The target is an anti-sigma factor antagonist from Bacillota, or possibly one domain of it. The site is a mostly helical surface, with nonpolar side chains and small glycines at its center and charged and polar residues around them. The binder is a nanobody, numbered sequentially along its chain.

Target sequence: MENKIRISTFDNGLIIKISGELDSYKTLAYKTKIRKEMERSQPLYLIFDFKNLQFLDSAGIGLVLGRYNEVKNYGGEVGVIGLSSYAEKIVKISGLSSVIGIYKSLAQFKKEVEVKNG

Starting nanobody: QVQLQESGGGLVQPGGSLRLSCAASGSISDSSLTGWYRQDPGKGRELVALILSDGDTFYAGSVKGRFTISRDNAKNTVYLEMSSLKPEDTAVYYCNAVKISRRPTPPEFWGQGTQVTVSS

The two are predicted to dock like this:
């Protein structure tokens, strides 16, 4: 799996798809790209799609937590979708689940989060 | 095998300060995600602060600006400096370390906890 990032939009949010592995070097480049898109659109929802993420370490956890802090400054929400069983364990034992939502899909996120806020 | 032992908890007045220490029996520096969690009775443990392998730090919103996590690799110890303490900071504080690797179940380690009580 190639190391790639793809950022796309939906309604009030951004979907950040990351494939391959997140290491310190890639995290720095990806942070800049994500922050540029967040400044342009100020998304209410920020969704990390980890379906094709093969390895999640402390650098990847830091990427998510940093974006959470930024989005919370204006009342937004962060979620993660597409977790493998490996990545789900990392997200849970790292404590991320106490600050972000874990969803199976974007559809589940919309159903649970937009209904709650609607 | 990593063993964690917290110290530095206690009773303090609102606005006061405490420094928690977490001494480890094994290396916690290179591949470890180390942090502090806190827990009220009957509730789950909530993340307070993390320090990453590269030294970056992250804080829960409720403590940001008041708490500082740090690591001394020579002493194999992680610290939580707490200032401007509030009654809602009252909890048992736990040190945690996770050795992230390609293992299916990354090993995680917890201390026994140290009580912090903030009351007037």
């Amino acid at each position: 799996m190639e190391n790639k990032i793809r950022i796309s939009t939906f309604d009030n949010g951004l979907i950040i798809k990351i494939s391959g592995e997140l290491d310190s070097y890639k995290t720095l480049a990806y942070k800049t790209k994500i922050r540029k898109e967040m400044e342009r659109s100020q998304p209410l929802y920020l969704i990390f799609d980890f379906k094709n993420l093969q390895f999640l370490d402390s650098a990847g956890i830091g990427l998510v937590l940093g974006r959470y802090n930024e989005v919370k400054n204006y009342g937004g929400e962060v979620g993660v979708i597409g977790l493998s069983s490996y990545a789900e364990k990392i997200v849970k034992i790292s404590g991320l689940s106490s600050v972000i939502g874990i969803y199976k899909s974007l559809a589940q996120f919309k159903k649970e989060v937009e209904v709650k806020n609607g | 095998q990593v063993q964690l032992q917290e110290s530095g908890g206690g009773l303090v007045q609102p606005g006061g300060s405490l420094r928690l220490s977490c001494a480890a029996s094994g290396s916690i520096s290179d591949s470890s995600l180390t942090g502090w969690y806190r827990q009220d009775p009957g509730k789950g443990r909530e993340l307070v602060a993390l320090i990453l392998s590269d030294g970056d730090t992250f804080y829960a919103g409720s403590v940001k600006g008041r708490f500082t996590i740090s690591r001394d690799n020579a002493k194999n110890t992680v610290y939580l400096e707490m200032s401007s303490l509030k009654p809602e900071d009252t909890a048992v504080y736990y040190c945690n370390a996770v050795k992230i690797s390609r293992r299916p179940t990354p090993p995680e380690f917890w201390g026994q906890g140290t009580q912090v009580t903030v009351s007037s």

All structures and outcomes here are computer predictions rather than measurements. Each design adds substitutions to the reference, the best nanobody so far, and they carry forward only if that design becomes the new reference.

The first design combines Y59R in CDR2 with V98G in CDR3. The nanobody's Y59 has no steady target contact, while V98 rests on the target's I93. The pair is expected to weaken the complex greatly, and no reliable pose emerges. Glycine probably leaves I93 uncovered and loosens the loop, though the arginine may contribute.

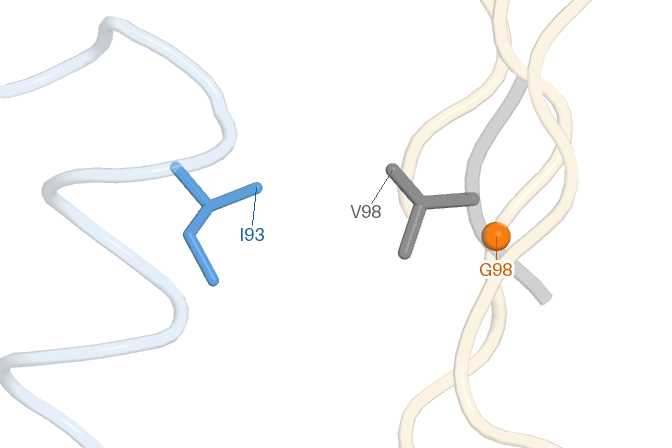
V98G beside the target's I93, with the old side chain in gray, the new one in orange and target residues in blue. The close-ups each come from a single predicted structure, whose polar contacts are dashed; the discussion ignores those that don't recur across predictions.

Next come F58M and R102K. In CDR2, F58 lies across the target's G62, L65 and G66, while in CDR3, R102 forms a salt bridge with the target's E21 and leans on its F55. The model estimates that binding falls sharply, with no dependable placement. Glycines leave room for a flat ring against a helix, which methionine may fill poorly. Lysine keeps the charge but loses arginine's broad, flat tip.

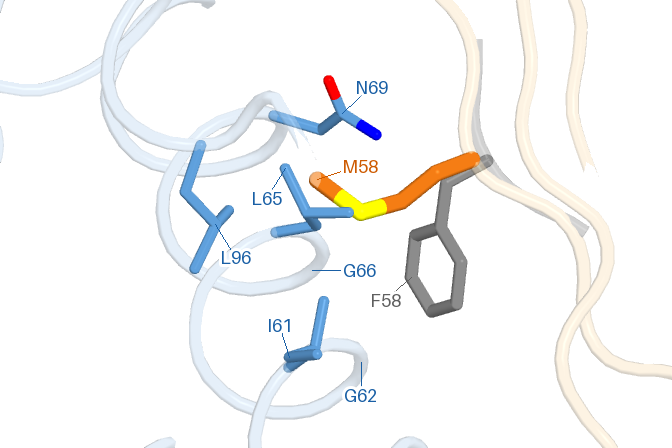
F58M, laid onto the reference pose, near the target's G62, L65 and G66.

L52I and F58Q both alter CDR2, where L52 touches the target's S58 and F58 covers G62, L65 and G66. Introducing them lowers predicted affinity steeply and leaves the pose uncertain. A polar amide seems a poor replacement for a ring on this nonpolar patch.

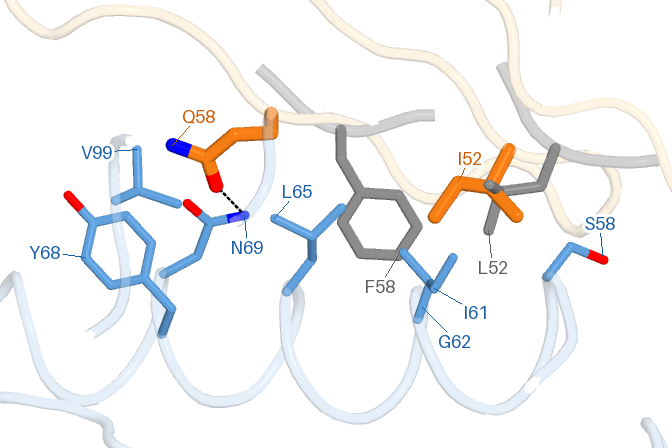
F58Q and L52I with the target's S58, G62 and L65.

F58L changes the same ring, alongside Y59I at its noncontacting neighbor. With these built in, the target is predicted to find the nanobody a looser partner, again without a trustworthy pose. The loss is milder than the earlier ones, perhaps because leucine keeps some nonpolar bulk, but the accompanying substitutions differ too.

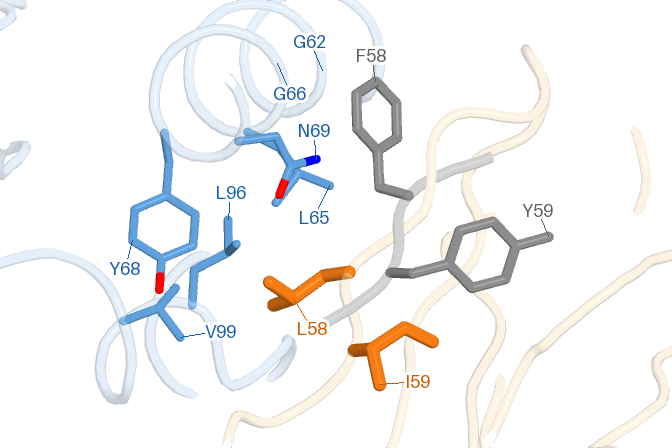
F58L and Y59I near the target's G62, L65 and G66.

S53N replaces a CDR2 serine hydrogen-bonded to the target's S58, and V98Q replaces the valine on the target's I93. The complex is expected to be far weaker, and its geometry is unresolved. Like glycine before it, glutamine may deprive I93 of a nonpolar partner.

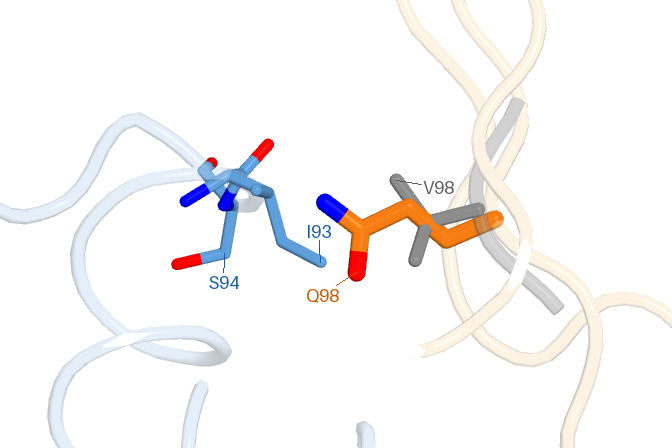
V98Q, laid onto the reference pose, beside the target's I93 and S94.

The next design carries L50R, F58M and I100Y. L50 in CDR2 grazes the target's L65 and S94, F58 covers the glycine patch, and I100 in CDR3 meets the target's D57 and I90. Estimated binding drops heavily, with no settled pose. Burying a charge near L65 could be costly, as could losing the F58 ring, so this says little about tyrosine itself.

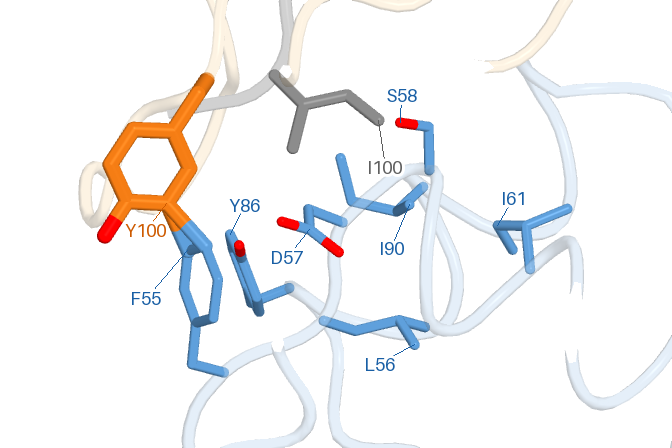
I100Y among the target's F55, D57, I61 and I90.

L50F enlarges the leucine that skims the target's L65 and S94, and E108Q neutralizes a CDR3 glutamate lying against its I93. Together they cut predicted affinity deeply, and the nanobody cannot be placed reliably. The ring may be too large here, but the contacts offer no clear explanation.

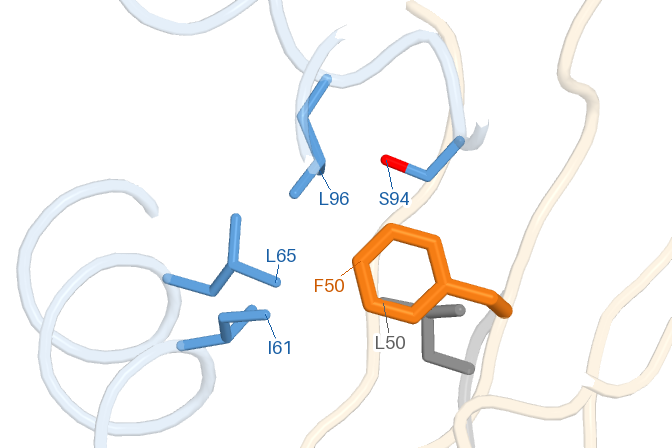
L50F near the target's I61, L65 and S94.

S101W, R102N and T105W rework CDR3. The backbone of S101 hydrogen-bonds to the target's Y86, R102 pairs with its E21, and T105 hydrogen-bonds to its K89. The target is predicted to find this a much looser partner, with no convincing pose. Asparagine cannot make the salt bridge, and two tryptophans may crowd the loop.

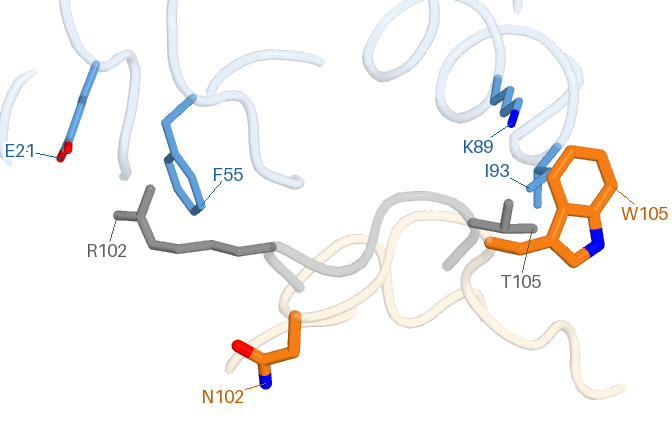
T105W and R102N with the target's E21, F55, K89 and I93.

L50I, F58R and Y59N return to CDR2, where F58 makes substantial contact, L50 makes little and Y59 makes none that lasts. The trio is expected to weaken the complex severely, leaving its arrangement in doubt. A charged arginine plausibly suits the surface around the target's L65 less well than phenylalanine does.

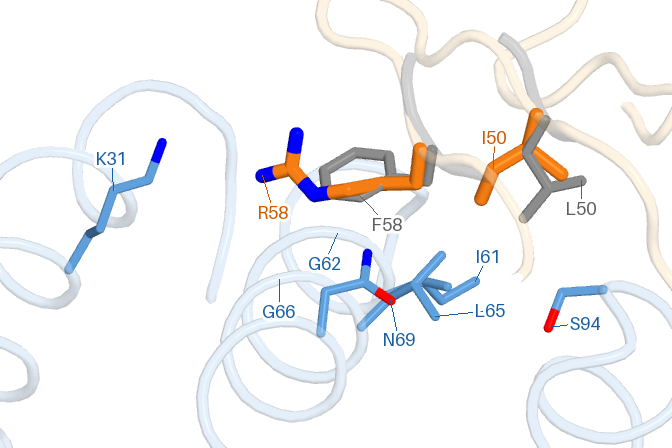
F58R and L50I near the target's I61, G62, L65 and G66.

S53R replaces the serine bonded to the target's S58, and P104N replaces a CDR3 proline that brushes its Y86 and K89. The model estimates that binding improves, and this becomes the reference. R53 only grazes S58 and N104 only grazes Y86, so their own contacts do not explain the gain.

Elsewhere, the nanobody's framework L47 now meets the target's G95, and F58 reaches Y68 and V99. Hydrogen bonds from the nanobody's Y37 to the G95 backbone and from T105 to K89 disappear. A small shift in seating may be trading them for better packing.

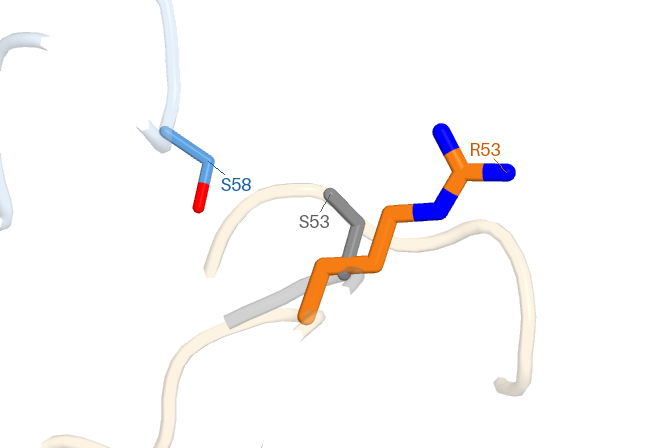
S53R beside the target's S58.

S32R alters a CDR1 serine with a backbone hydrogen bond to the target's S58, while P106V alters a CDR3 proline nestled against its I90 and I93. Introducing them lowers predicted affinity drastically, and no clear pose remains. Proline may hold the loop in shape, or arginine may be too bulky near S58.

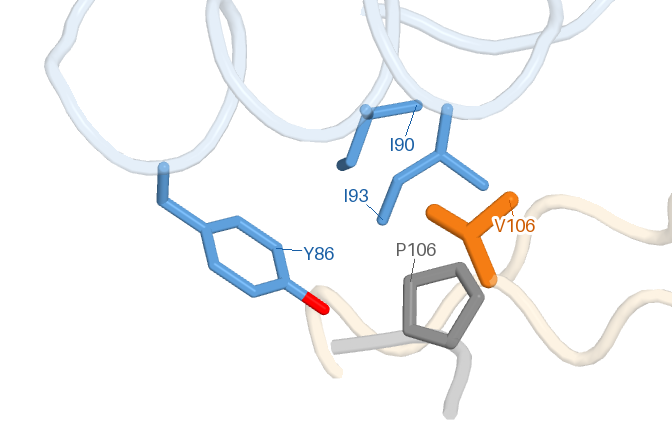
P106V with the target's Y86, I90 and I93.

R53N, N96F and R102N follow. R53 lightly touches the target's S58, N96 in CDR3 lightly touches its I93, and R102 holds the salt bridge to E21. The target should find this a far looser partner, by the model's estimate, and the placement is unreliable. Losing the charge pair is a likely factor, though not an isolated one.

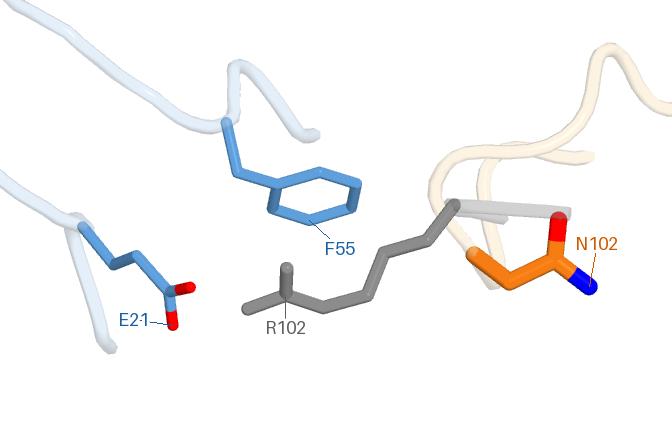
R102N near the target's E21 and F55.

S32D and L33I sit together in CDR1, where S32 bonds through its backbone to the target's S58 and L33 packs against I61 and S94. They are expected to strengthen the complex, and the reference now includes both. I33 keeps the leucine's partners, while D32 only brushes S58. Isoleucine's branching might steady the loop, but the contacts leave the gain unexplained.

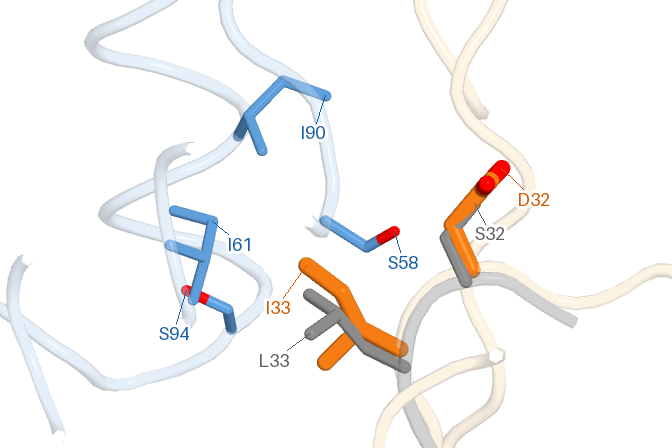
L33I and S32D with the target's S58, I61 and S94.

L52F, V98I and I100F each add bulk. L52 now only skims the target's S58, I61 and G62, V98 sits on I93, and I100 contacts F55, D57, Y86 and I90. Estimated binding rises, making this the reference. F52 packs against S58 and G62, I98 spans I93 and S94, and F100 lies among D57, S58, I61 and I90.

The nanobody's L47 also gains contact with the target's V99 and a backbone hydrogen bond to S98. I33 swaps S94 for S58, and S101 loses its bond to Y86. Larger nonpolar side chains probably fill the space along the helices better, though none can be credited alone.

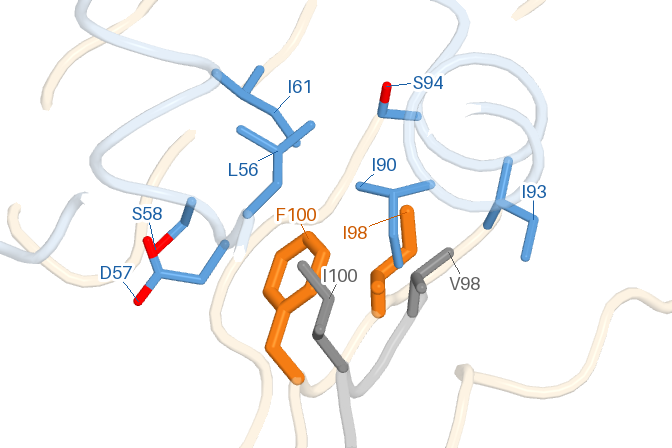
I100F and V98I against the target's D57, S58, I61, I90, I93 and S94.

D32N neutralizes the aspartate near the target's S58, and R102F replaces the arginine that engages its E21 and F55. Introducing the pair lowers predicted affinity markedly, with no credible pose. A ring could still meet F55, but it cannot pair with E21. Since lysine also appeared in a much weaker design, arginine's shape may matter along with its charge.

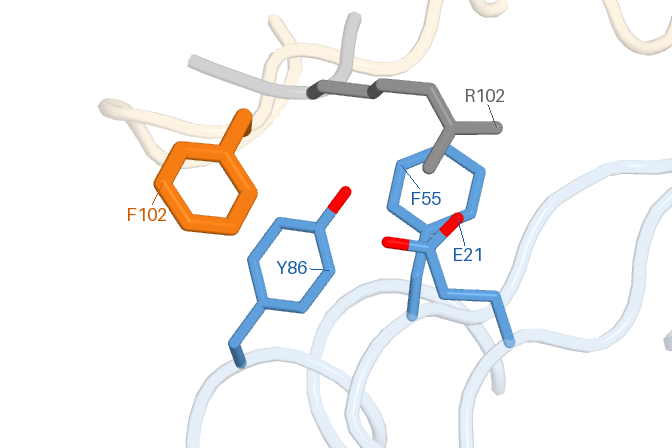
R102F near the target's E21, F55 and Y86.

F58G and F100D remove two rings. F58 now contacts the target's L65, Y68, N69 and V99, and F100 contacts D57, S58, I61 and I90. The target is predicted to find this a much looser partner, and the pose is undetermined. Glycine likely leaves a gap, while aspartate would bring negative charge next to D57.

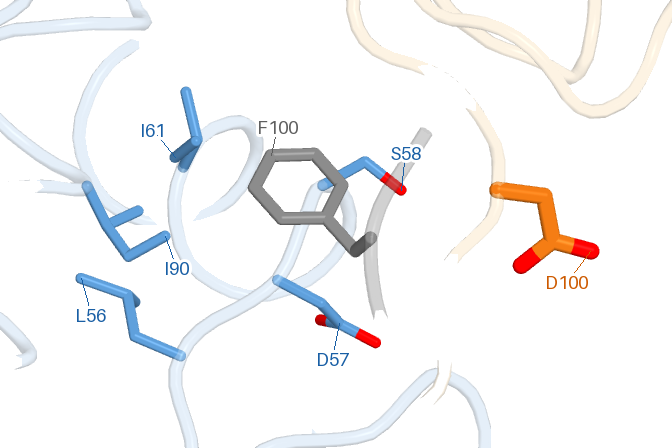
F100D, laid onto the reference pose, among the target's D57, S58, I61 and I90.

The best design overall carries S32D, L33I, L52F, S53R, V98I, I100F and P104N. It is predicted to bind far better than the starting nanobody, with a confidently modelled interface.

Final nanobody: QVQLQESGGGLVQPGGSLRLSCAASGSISDSDITGWYRQDPGKGRELVALIFRDGDTFYAGSVKGRFTISRDNAKNTVYLEMSSLKPEDTAVYYCNAIKFSRRNTPPEFWGQGTQVTVSS

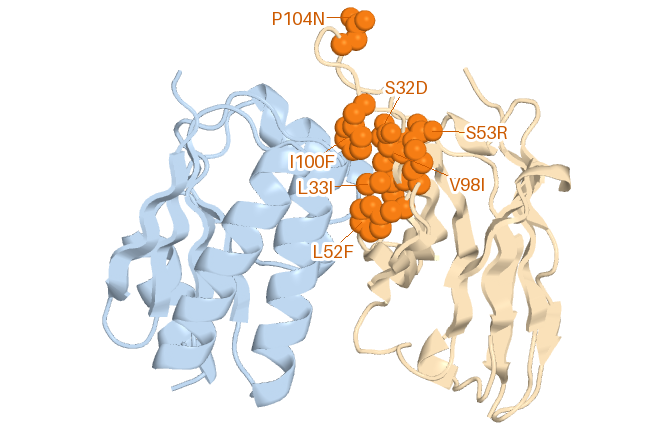
The final complex, with the target in pale blue, the nanobody in pale orange and side chains that differ from the start as orange spheres.

For this target, the predictions favor broad nonpolar coverage of the helices. That means phenylalanine at nanobody position 58 against the target's L65, Y68 and V99, at 52 over S58 and G62, and at 100 beside I61 and I90. Isoleucines at 33 and 98 cover the target's I61 and I93, and P106 rests on its I90. The framework helps too, with Y37 hydrogen-bonding to the target's S94 backbone and L47 packing on G95 and V99. At the edge, arginine at 102 is favored for pairing with the target's E21 and lying against its F55.

The predictions argue against replacing F58 or R102, even conservatively, and against glycine or polar side chains at 98 or an acid at 100. Because every design changes several residues at once, these preferences are inferences from combinations.